# Side-chain replacements in a minibinder for ZapA

A helical surface that mixes hydrocarbon with charge poses two chemical problems at once. Its nonpolar side chains favor burial, while its carboxylates resist leaving water unless they are offered a polar partner. The site studied here, on the cell division protein ZapA from Pseudomonadota, presented such a mixture to a 92-residue, four-helix minibinder.

Target sequence: MSNKEILTLKIMTKEISIACPEEDKAGLIVAAEILNSKIASIPDKANALILASLDLAFQSTQQTSGEMVNPDLTHEIANLISHVDQSLQD

Starting binder: SMPALARAMERLIGSEQMARVVVRLARKHGSDELVEVYVRLLRLMREISAFVEENRGREGEPRVIREFKRMLRIFRRDLKRLLELIKEFRAN

This is the structural model for those sequences.
């Protein structure tokens, strides 16, 4: 039996419920938060959703060869923690 | 500086590379916690950035410093948990 579940996502002020396979939940949850981030960053609030959607659609037509530039994210996370620690001690 | 640190947070946490790694590991290992921690970091990153912009020019005020540090402590806790989870899942 397919493991489709109802996933509720909040985008802007709206809750959206969708049926999705369990393996897609993580991706959809992260995607919703990325979309919310792009909406929040756009100064033209009347068109923020449209512009965020356009930006994401445009990115999907592009290949980003730099996505493999830094494969060791654990080192970068540790470095950021060190910078946060330094800021807390100042 | 507060703006420089906020930009560093956004560059790393908000990167497409981080999102792809988190989703891949969370899907592979069935980890709801990894997704929840990352989403909290994305939200807090935005709150910190907005706070820094709202208080630009007032970075020396004690209440601004206290508020910034309070948010940083929460961010640090989740960031350490993210690191632990990524290390754990990459070792498997």
């Amino acid at each position: 039996m397919s493991n489709k579940e109802i996933l509720t996502l909040k985008i802007m002020t709206k809750e959206i419920s969708i049926a999705c396979p369990e393996e897609d939940k993580a991706g959809l949850i992260v995607a919703a938060e990325i979309l919310n981030s792009k909406i929040a960053s756009i100064p033209d609030k009347a068109n923020a959703l449209i512009l965020a959607s356009l930006d994401l659609a445009f990115q999907s037509t592009q290949q980003t060869s730099g996505e493999m530039v830094n494969p060791d994210l654990t080192h970068e996370i540790a470095n950021l923690i060190s910078h946060v620690d330094q800021s807390l001690q100042d | 500086s507060m703006p420089a640190l906020a930009r560093a947070m956004e560059r790393l946490i908000g990167s497409e590379q981080m999102a792809r790694v988190v989703v891949r590991l969370a899907r592979k290992h069935g980890s709801d916690e990894l997704v929840e921690v990352y989403v909290r970091l994305l939200r807090l990153m935005r709150e910190i950035s907005a706070f820094v912009e709202e208080n630009r020019g007032r970075e020396g005020e004690p209440r601004v410093i206290r508020e910034f540090k309070r948010m940083l402590r929460i961010f640090r806790r989740d960031l350490k948990r993210l690191l632990e989870l990524i290390k754990e899942f990459r070792a498997n």

All structures and effects described here came from computation, not experiment. Each mutant was compared with the parent sequence, meaning the best design up to that point, and its paired replacements were judged together.

In the starting model, binder helices 1, 2 and 4 covered a largely nonpolar stretch of ZapA from Leu73 to Leu88. Helices 2 and 3 met a second stretch, from ZapA's Glu23 to Ser37.

## R27F and L83V

Once R27F and L83V were in the sequence, predicted affinity was lower, and the parent was kept. Binder Arg27, in helix 2, had donated a hydrogen bond to the backbone of ZapA's Glu23. Phenylalanine still touched that residue but had no side-chain donor. In helix 4, the shorter Val83 retained ZapA's Thr74 and Ile77 but lost Ala78. Either loss could have contributed.

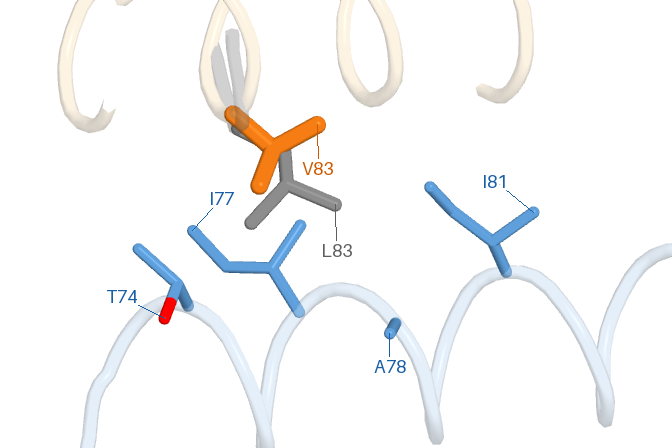
L83V beside ZapA's Thr74, Ile77, Ala78 and Ile81, with the old side chain gray, the new one orange and target residues blue. Only one of the repeated predictions is pictured each time, with dashes for its possible hydrogen bonds; a bond that most other predictions lack is treated as absent in the text.

## A8E and I74K

With A8E and I74K, the binder was predicted to bind as before. Ala8 in helix 1 had only grazed ZapA's Leu80, whereas glutamate lay against Leu80 and His83 and hydrogen-bonded to the histidine. Binder position 74 made no lasting contact in either form. The cost of desolvating a carboxylate may have offset the new bond.

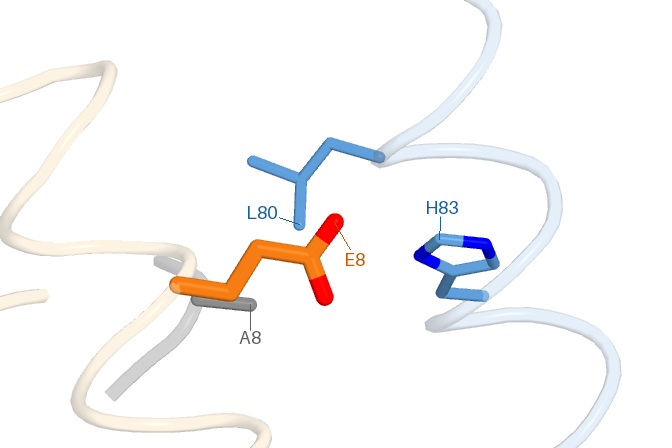
A8E with ZapA's Leu80 and His83.

## R27Y and L79F

For the mutant R27Y with L79F, computed affinity fell below the parent's. Binder Tyr27 touched ZapA's Glu23 without reproducing arginine's backbone hydrogen bond. Phe79 met the same target residues as leucine, Ile77, Leu80 and Ile81, but its helix 4 neighbors Lys69, Arg76 and Leu82 gave up interactions. The missing bond, crowding by the ring, or both may have been responsible.

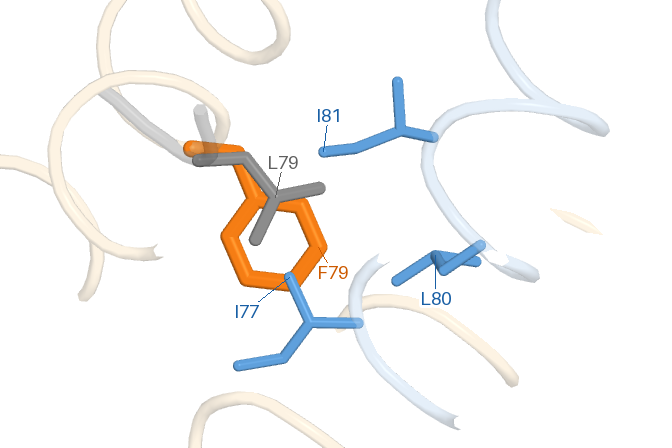
L79F with ZapA's Ile77, Leu80 and Ile81.

## L5M and R20S

When edited by L5M and R20S, the binder was expected to bind about as strongly. Methionine took over leucine's contacts with ZapA's His83 and Val84. Serine abolished the salt bridge from binder Arg20 to Glu67, in a target loop. That ion pair apparently contributed little, as is common where water competes for the charges.

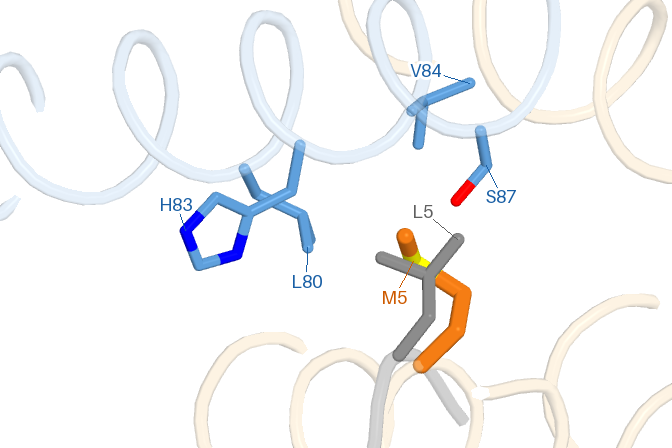
L5M with ZapA's Leu80, His83, Val84 and Ser87.

## M18F and R27M

The binder bearing M18F and R27M held the target less well than the parent in the prediction. Phe18 kept methionine's contacts with ZapA's Leu73 and Ile77, although binder Gln17 and Leu82 lost theirs. Met27 scarcely reached the target and made no bond to Glu23. Different replacements of Arg27 had now accompanied the same decline, which implicated the arginine, though it was never changed alone.

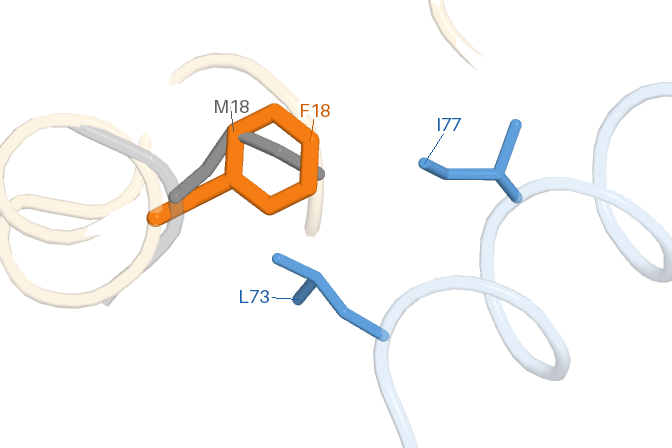
M18F with ZapA's Leu73 and Ile77.

## K69R and R73K

Against the parent, K69R with R73K was computed to be roughly equivalent. Both helix 4 positions stayed positive and in contact with ZapA's Leu88. Arg69 preserved lysine's hydrogen bond to the Leu88 backbone but dropped the one to Asp90. Either long side chain could evidently lay its methylene groups against the leucine.

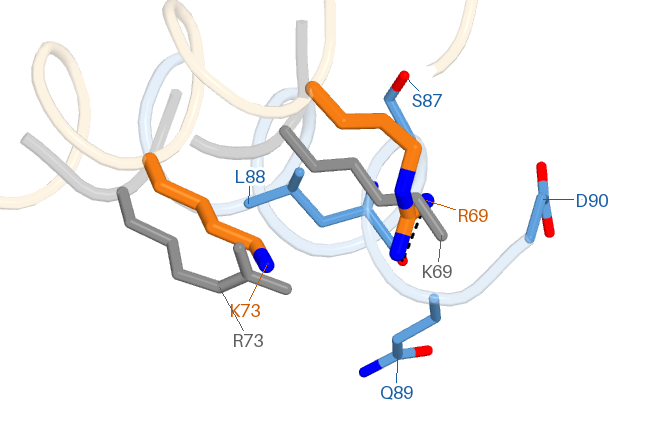
K69R and R73K with ZapA's Ser87, Leu88, Gln89 and Asp90.

## L5F and K87Y

With L5F and K87Y in place, predicted affinity was essentially unchanged. Binder Phe5 added ZapA's Leu80 to the existing contacts with His83 and Val84, but binder Met9 lost Leu80, so the ring may merely have covered surface that was already occupied. In helix 4, Tyr87 only brushed ZapA's Thr74, against which lysine had rested.

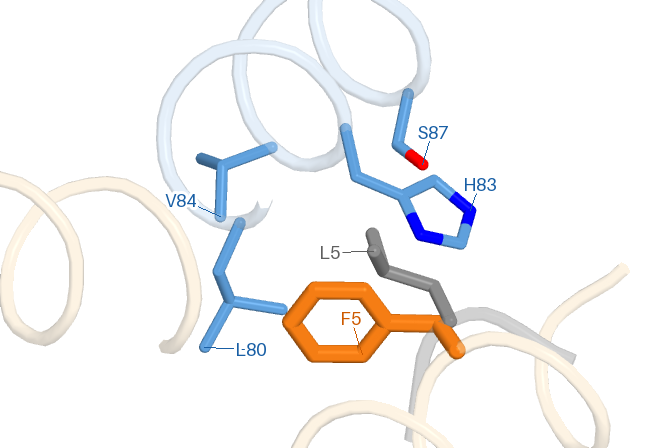
L5F with ZapA's Leu80, His83, Val84 and Ser87.

## A19V and V21A

Carrying A19V and V21A, the binder was modelled to engage ZapA as readily as before. In helix 2, Val19 settled against the target's Ile34, which alanine had hardly reached, while Ala21 largely withdrew from the target's Leu73. The nonpolar gain and loss may have cancelled.

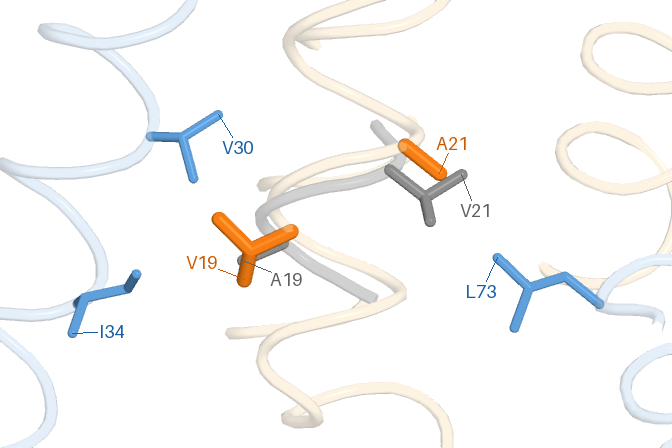
A19V and V21A with ZapA's Val30, Ile34 and Leu73.

## Q17I and L82Y

The Q17I and L82Y mutant had a computed affinity similar to the parent's. Binder Ile17 kept glutamine's contact with ZapA's Leu73 and added Pro71, a suitably nonpolar partner. Tyr82 touched ZapA's Ile77, as leucine had. Smaller gains and losses appeared elsewhere, including loss of the hydrogen bond from binder Arg46 to ZapA's Ser37.

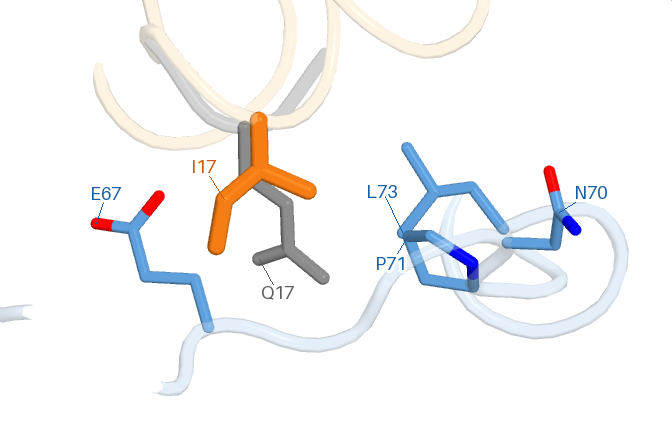
Q17I with ZapA's Glu67, Asn70, Pro71 and Leu73.

## A19S and R20K

Edited by A19S and R20K, the binder was predicted to bind just as strongly. Ser19, like alanine, remained at the fringe of ZapA's Val30 and Ile34. Lys20 kept the positive charge but not the salt bridge to ZapA's Glu67. Together with R20S, this suggested that the bridge was dispensable.

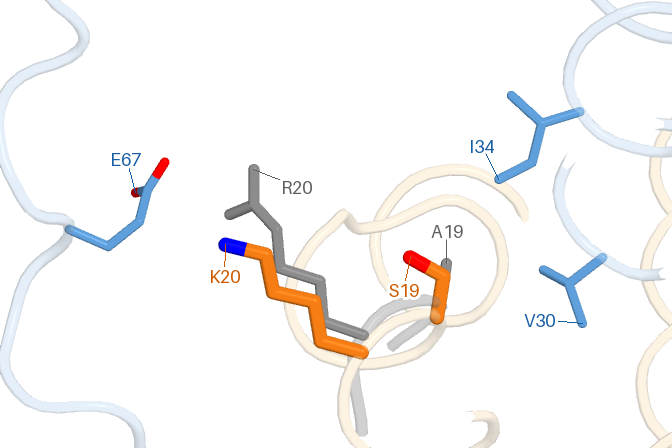
A19S and R20K with ZapA's Val30, Ile34 and Glu67.

## R43K and L83T

The binder with R43K and L83T was expected to adhere as well as the parent. In helix 3, Lys43 still lay against ZapA's Glu33 but no longer formed a salt bridge, a loss perhaps cushioned by binder Arg46, which kept its own. Thr83 retained ZapA's Thr74 and released Ile77 and Ala78. Leucine's nonpolar contacts there therefore seemed unnecessary.

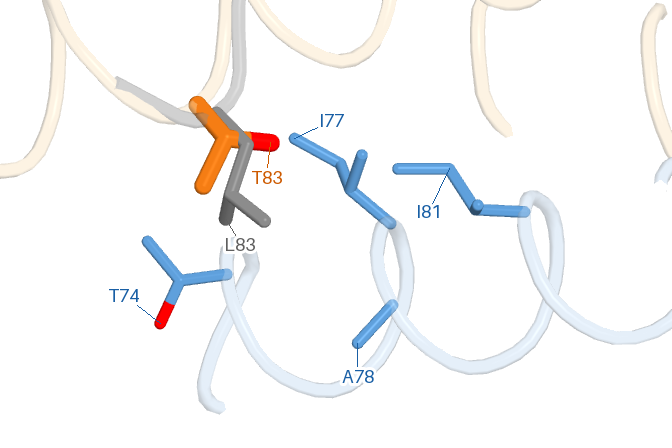
L83T with ZapA's Thr74, Ile77, Ala78 and Ile81.

## V39I and L72F

Set beside the parent, V39I with L72F came out about level in the calculation. The extra carbon of Ile39 extended helix 3's reach from ZapA's Glu33 to Ile29 and Val30. Binder Phe72 kept the target's Val84 but lost Leu88, and binder Lys69 lost its bond to the Leu88 backbone. A gain on one target helix may have balanced losses on the other.

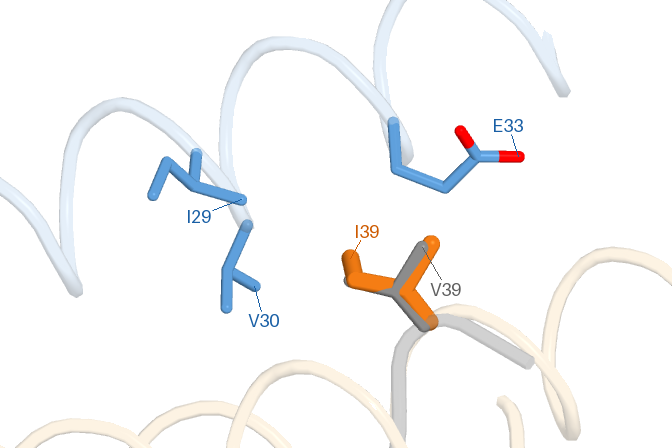
V39I with ZapA's Ile29, Val30 and Glu33.

## G14F and L42M

Once G14F and L42M were introduced, predicted affinity was higher, and this mutant became the parent sequence. Gly14 in helix 1 had offered no side chain and made no lasting contact, whereas phenylalanine rested against ZapA's Ser37. In helix 3, the flexible Met42 maintained leucine's contact with ZapA's Glu33. Covering fresh surface with a ring was a plausible source of the gain, but neither replacement was tested separately.

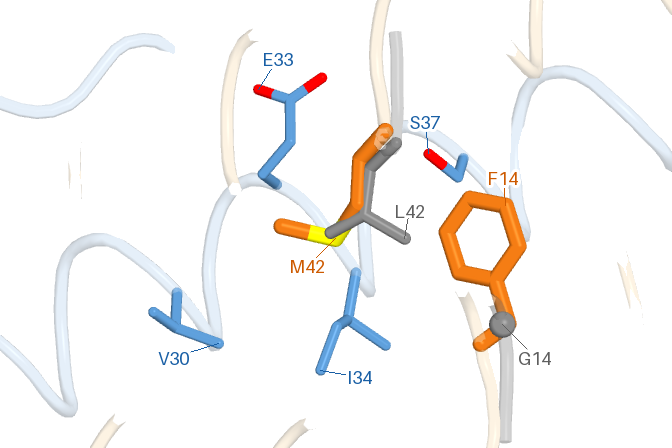
L42M and G14F with ZapA's Val30, Glu33, Ile34 and Ser37.

## K69M and L83N

With K69M and L83N, the binder was computed to bind much as the new parent did. Met69 exchanged lysine's hydrogen bond to the backbone of ZapA's Asp90 for contact with Ser87, while keeping Leu88. Asn83 touched only ZapA's Ile77, leaving Thr74 and Ala78. Binder position 83 again appeared to tolerate a polar side chain.

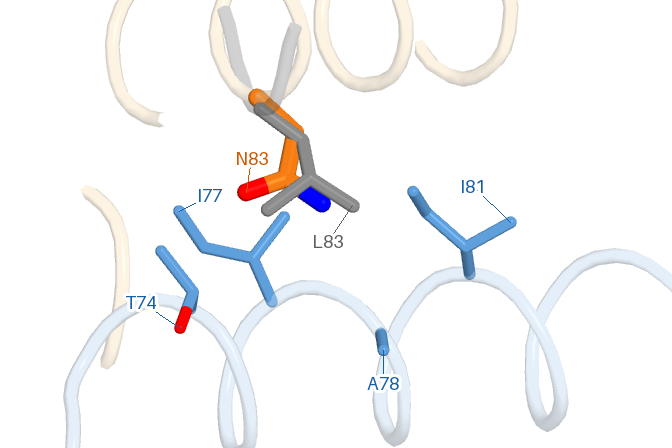
L83N with ZapA's Thr74, Ile77, Ala78 and Ile81.

## L79I and L83Q

For L79I with L83Q, modelled affinity exceeded the parent's, and both replacements were carried forward. Binder Ile79 kept ZapA's Ile77 and Ile81 but left Leu80, and Gln83 retained only Ile77. Nearby, binder Phe75 gained the target's Val84, and Arg76 shifted from the target's Leu88 toward Asp85. Helix 4 may have seated more comfortably, but the contacts did not clearly explain the improvement or assign it to either replacement.

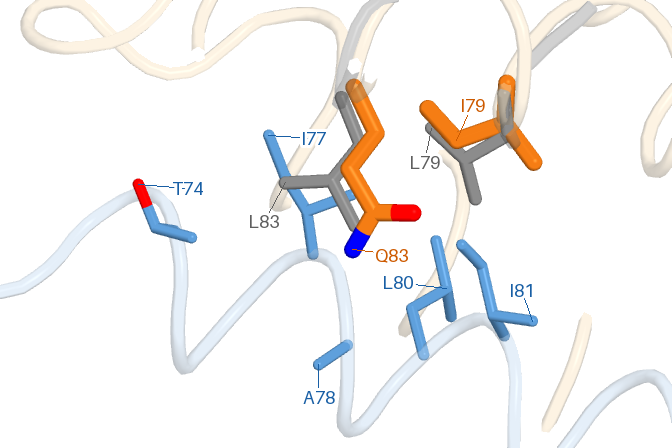
L83Q and L79I with ZapA's Thr74, Ile77, Ala78, Leu80 and Ile81.

## P3I and L82Y

When edited by P3I and L82Y, the binder was expected to bind less strongly, so the parent stayed. Binder position 3 made no lasting target contact in either form. Tyr82 reached ZapA's Ile77, which leucine no longer touched, but binder Gln83 lost Ile77, Val21 lost Leu73 and Met42 lost Val30. Since L82Y had been tolerated earlier, the decline may have reflected its altered neighbors or the removal of proline.

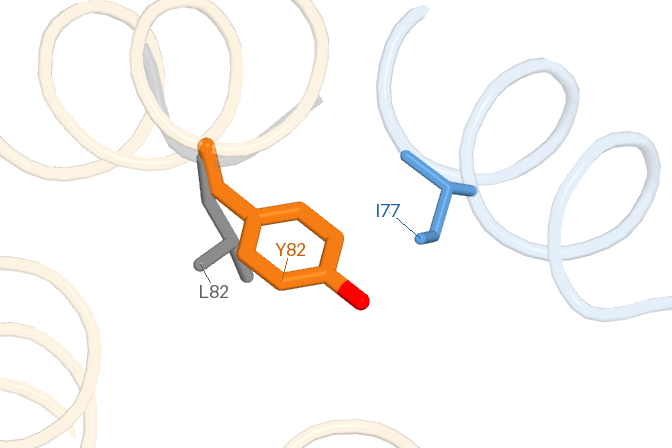
L82Y with ZapA's Ile77.

## P62R and F89L

The binder bearing P62R and F89L was predicted to hold ZapA about as well as the parent, which was retained. Neither helix 4 position had a steady target contact before or after. Elsewhere, binder Gln17 gained a hydrogen bond to the backbone of ZapA's Pro71 and Arg46 reached the target's Asn36, without evident benefit.

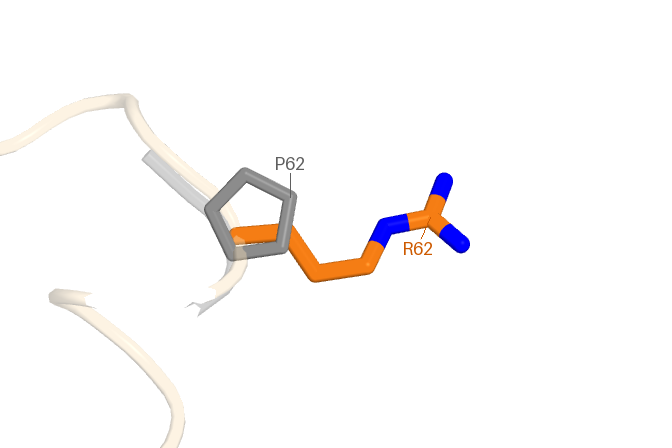
P62R, with no target residue close enough to be drawn.

## The resulting design and its interface

The best design carried G14F, L42M, L79I and L83Q. It was predicted to bind far better than the starting binder, with a confidently modelled interface.

Final binder: SMPALARAMERLIFSEQMARVVVRLARKHGSDELVEVYVRLMRLMREISAFVEENRGREGEPRVIREFKRMLRIFRRDIKRLQELIKEFRAN

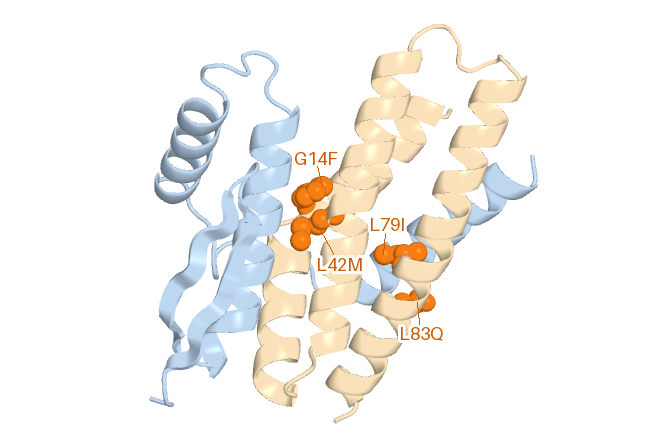
The final complex, with ZapA pale blue, the binder pale orange and side chains that differ from the start as orange spheres.

The predictions favored nonpolar cover for ZapA's Leu73, Ile77, Leu80, Ile81, Val84 and Leu88, supplied chiefly by binder Leu5, Met9, Leu12, Met18, Val21, Leu72, Phe75 and Ile79. At the edge of this patch, binder position 83 accepted polar residues, with glutamine favored in combination with Ile79.

On the other target helix, the favored design placed Val23, Val35 and Tyr38 against the small and aliphatic residues Ala26, Gly27, Ile29 and Val30. Binder Arg43 and Arg46 answered the charge of ZapA's Glu33, and the Phe14 and Met42 pair covered the target from Val30 to Ser37. Binder Arg27, with its hydrogen bond to the Glu23 backbone, appeared the polar residue most worth keeping, whereas the salt bridge to ZapA's Glu67 seemed expendable.

The predictions argued against exchanging Arg27 for an aromatic residue or methionine. They also gave no support to adding bulk where the target was already covered, since rings at binder positions 5, 18, 72, 79 and 82 appeared only in mutants computed to be unchanged or weaker.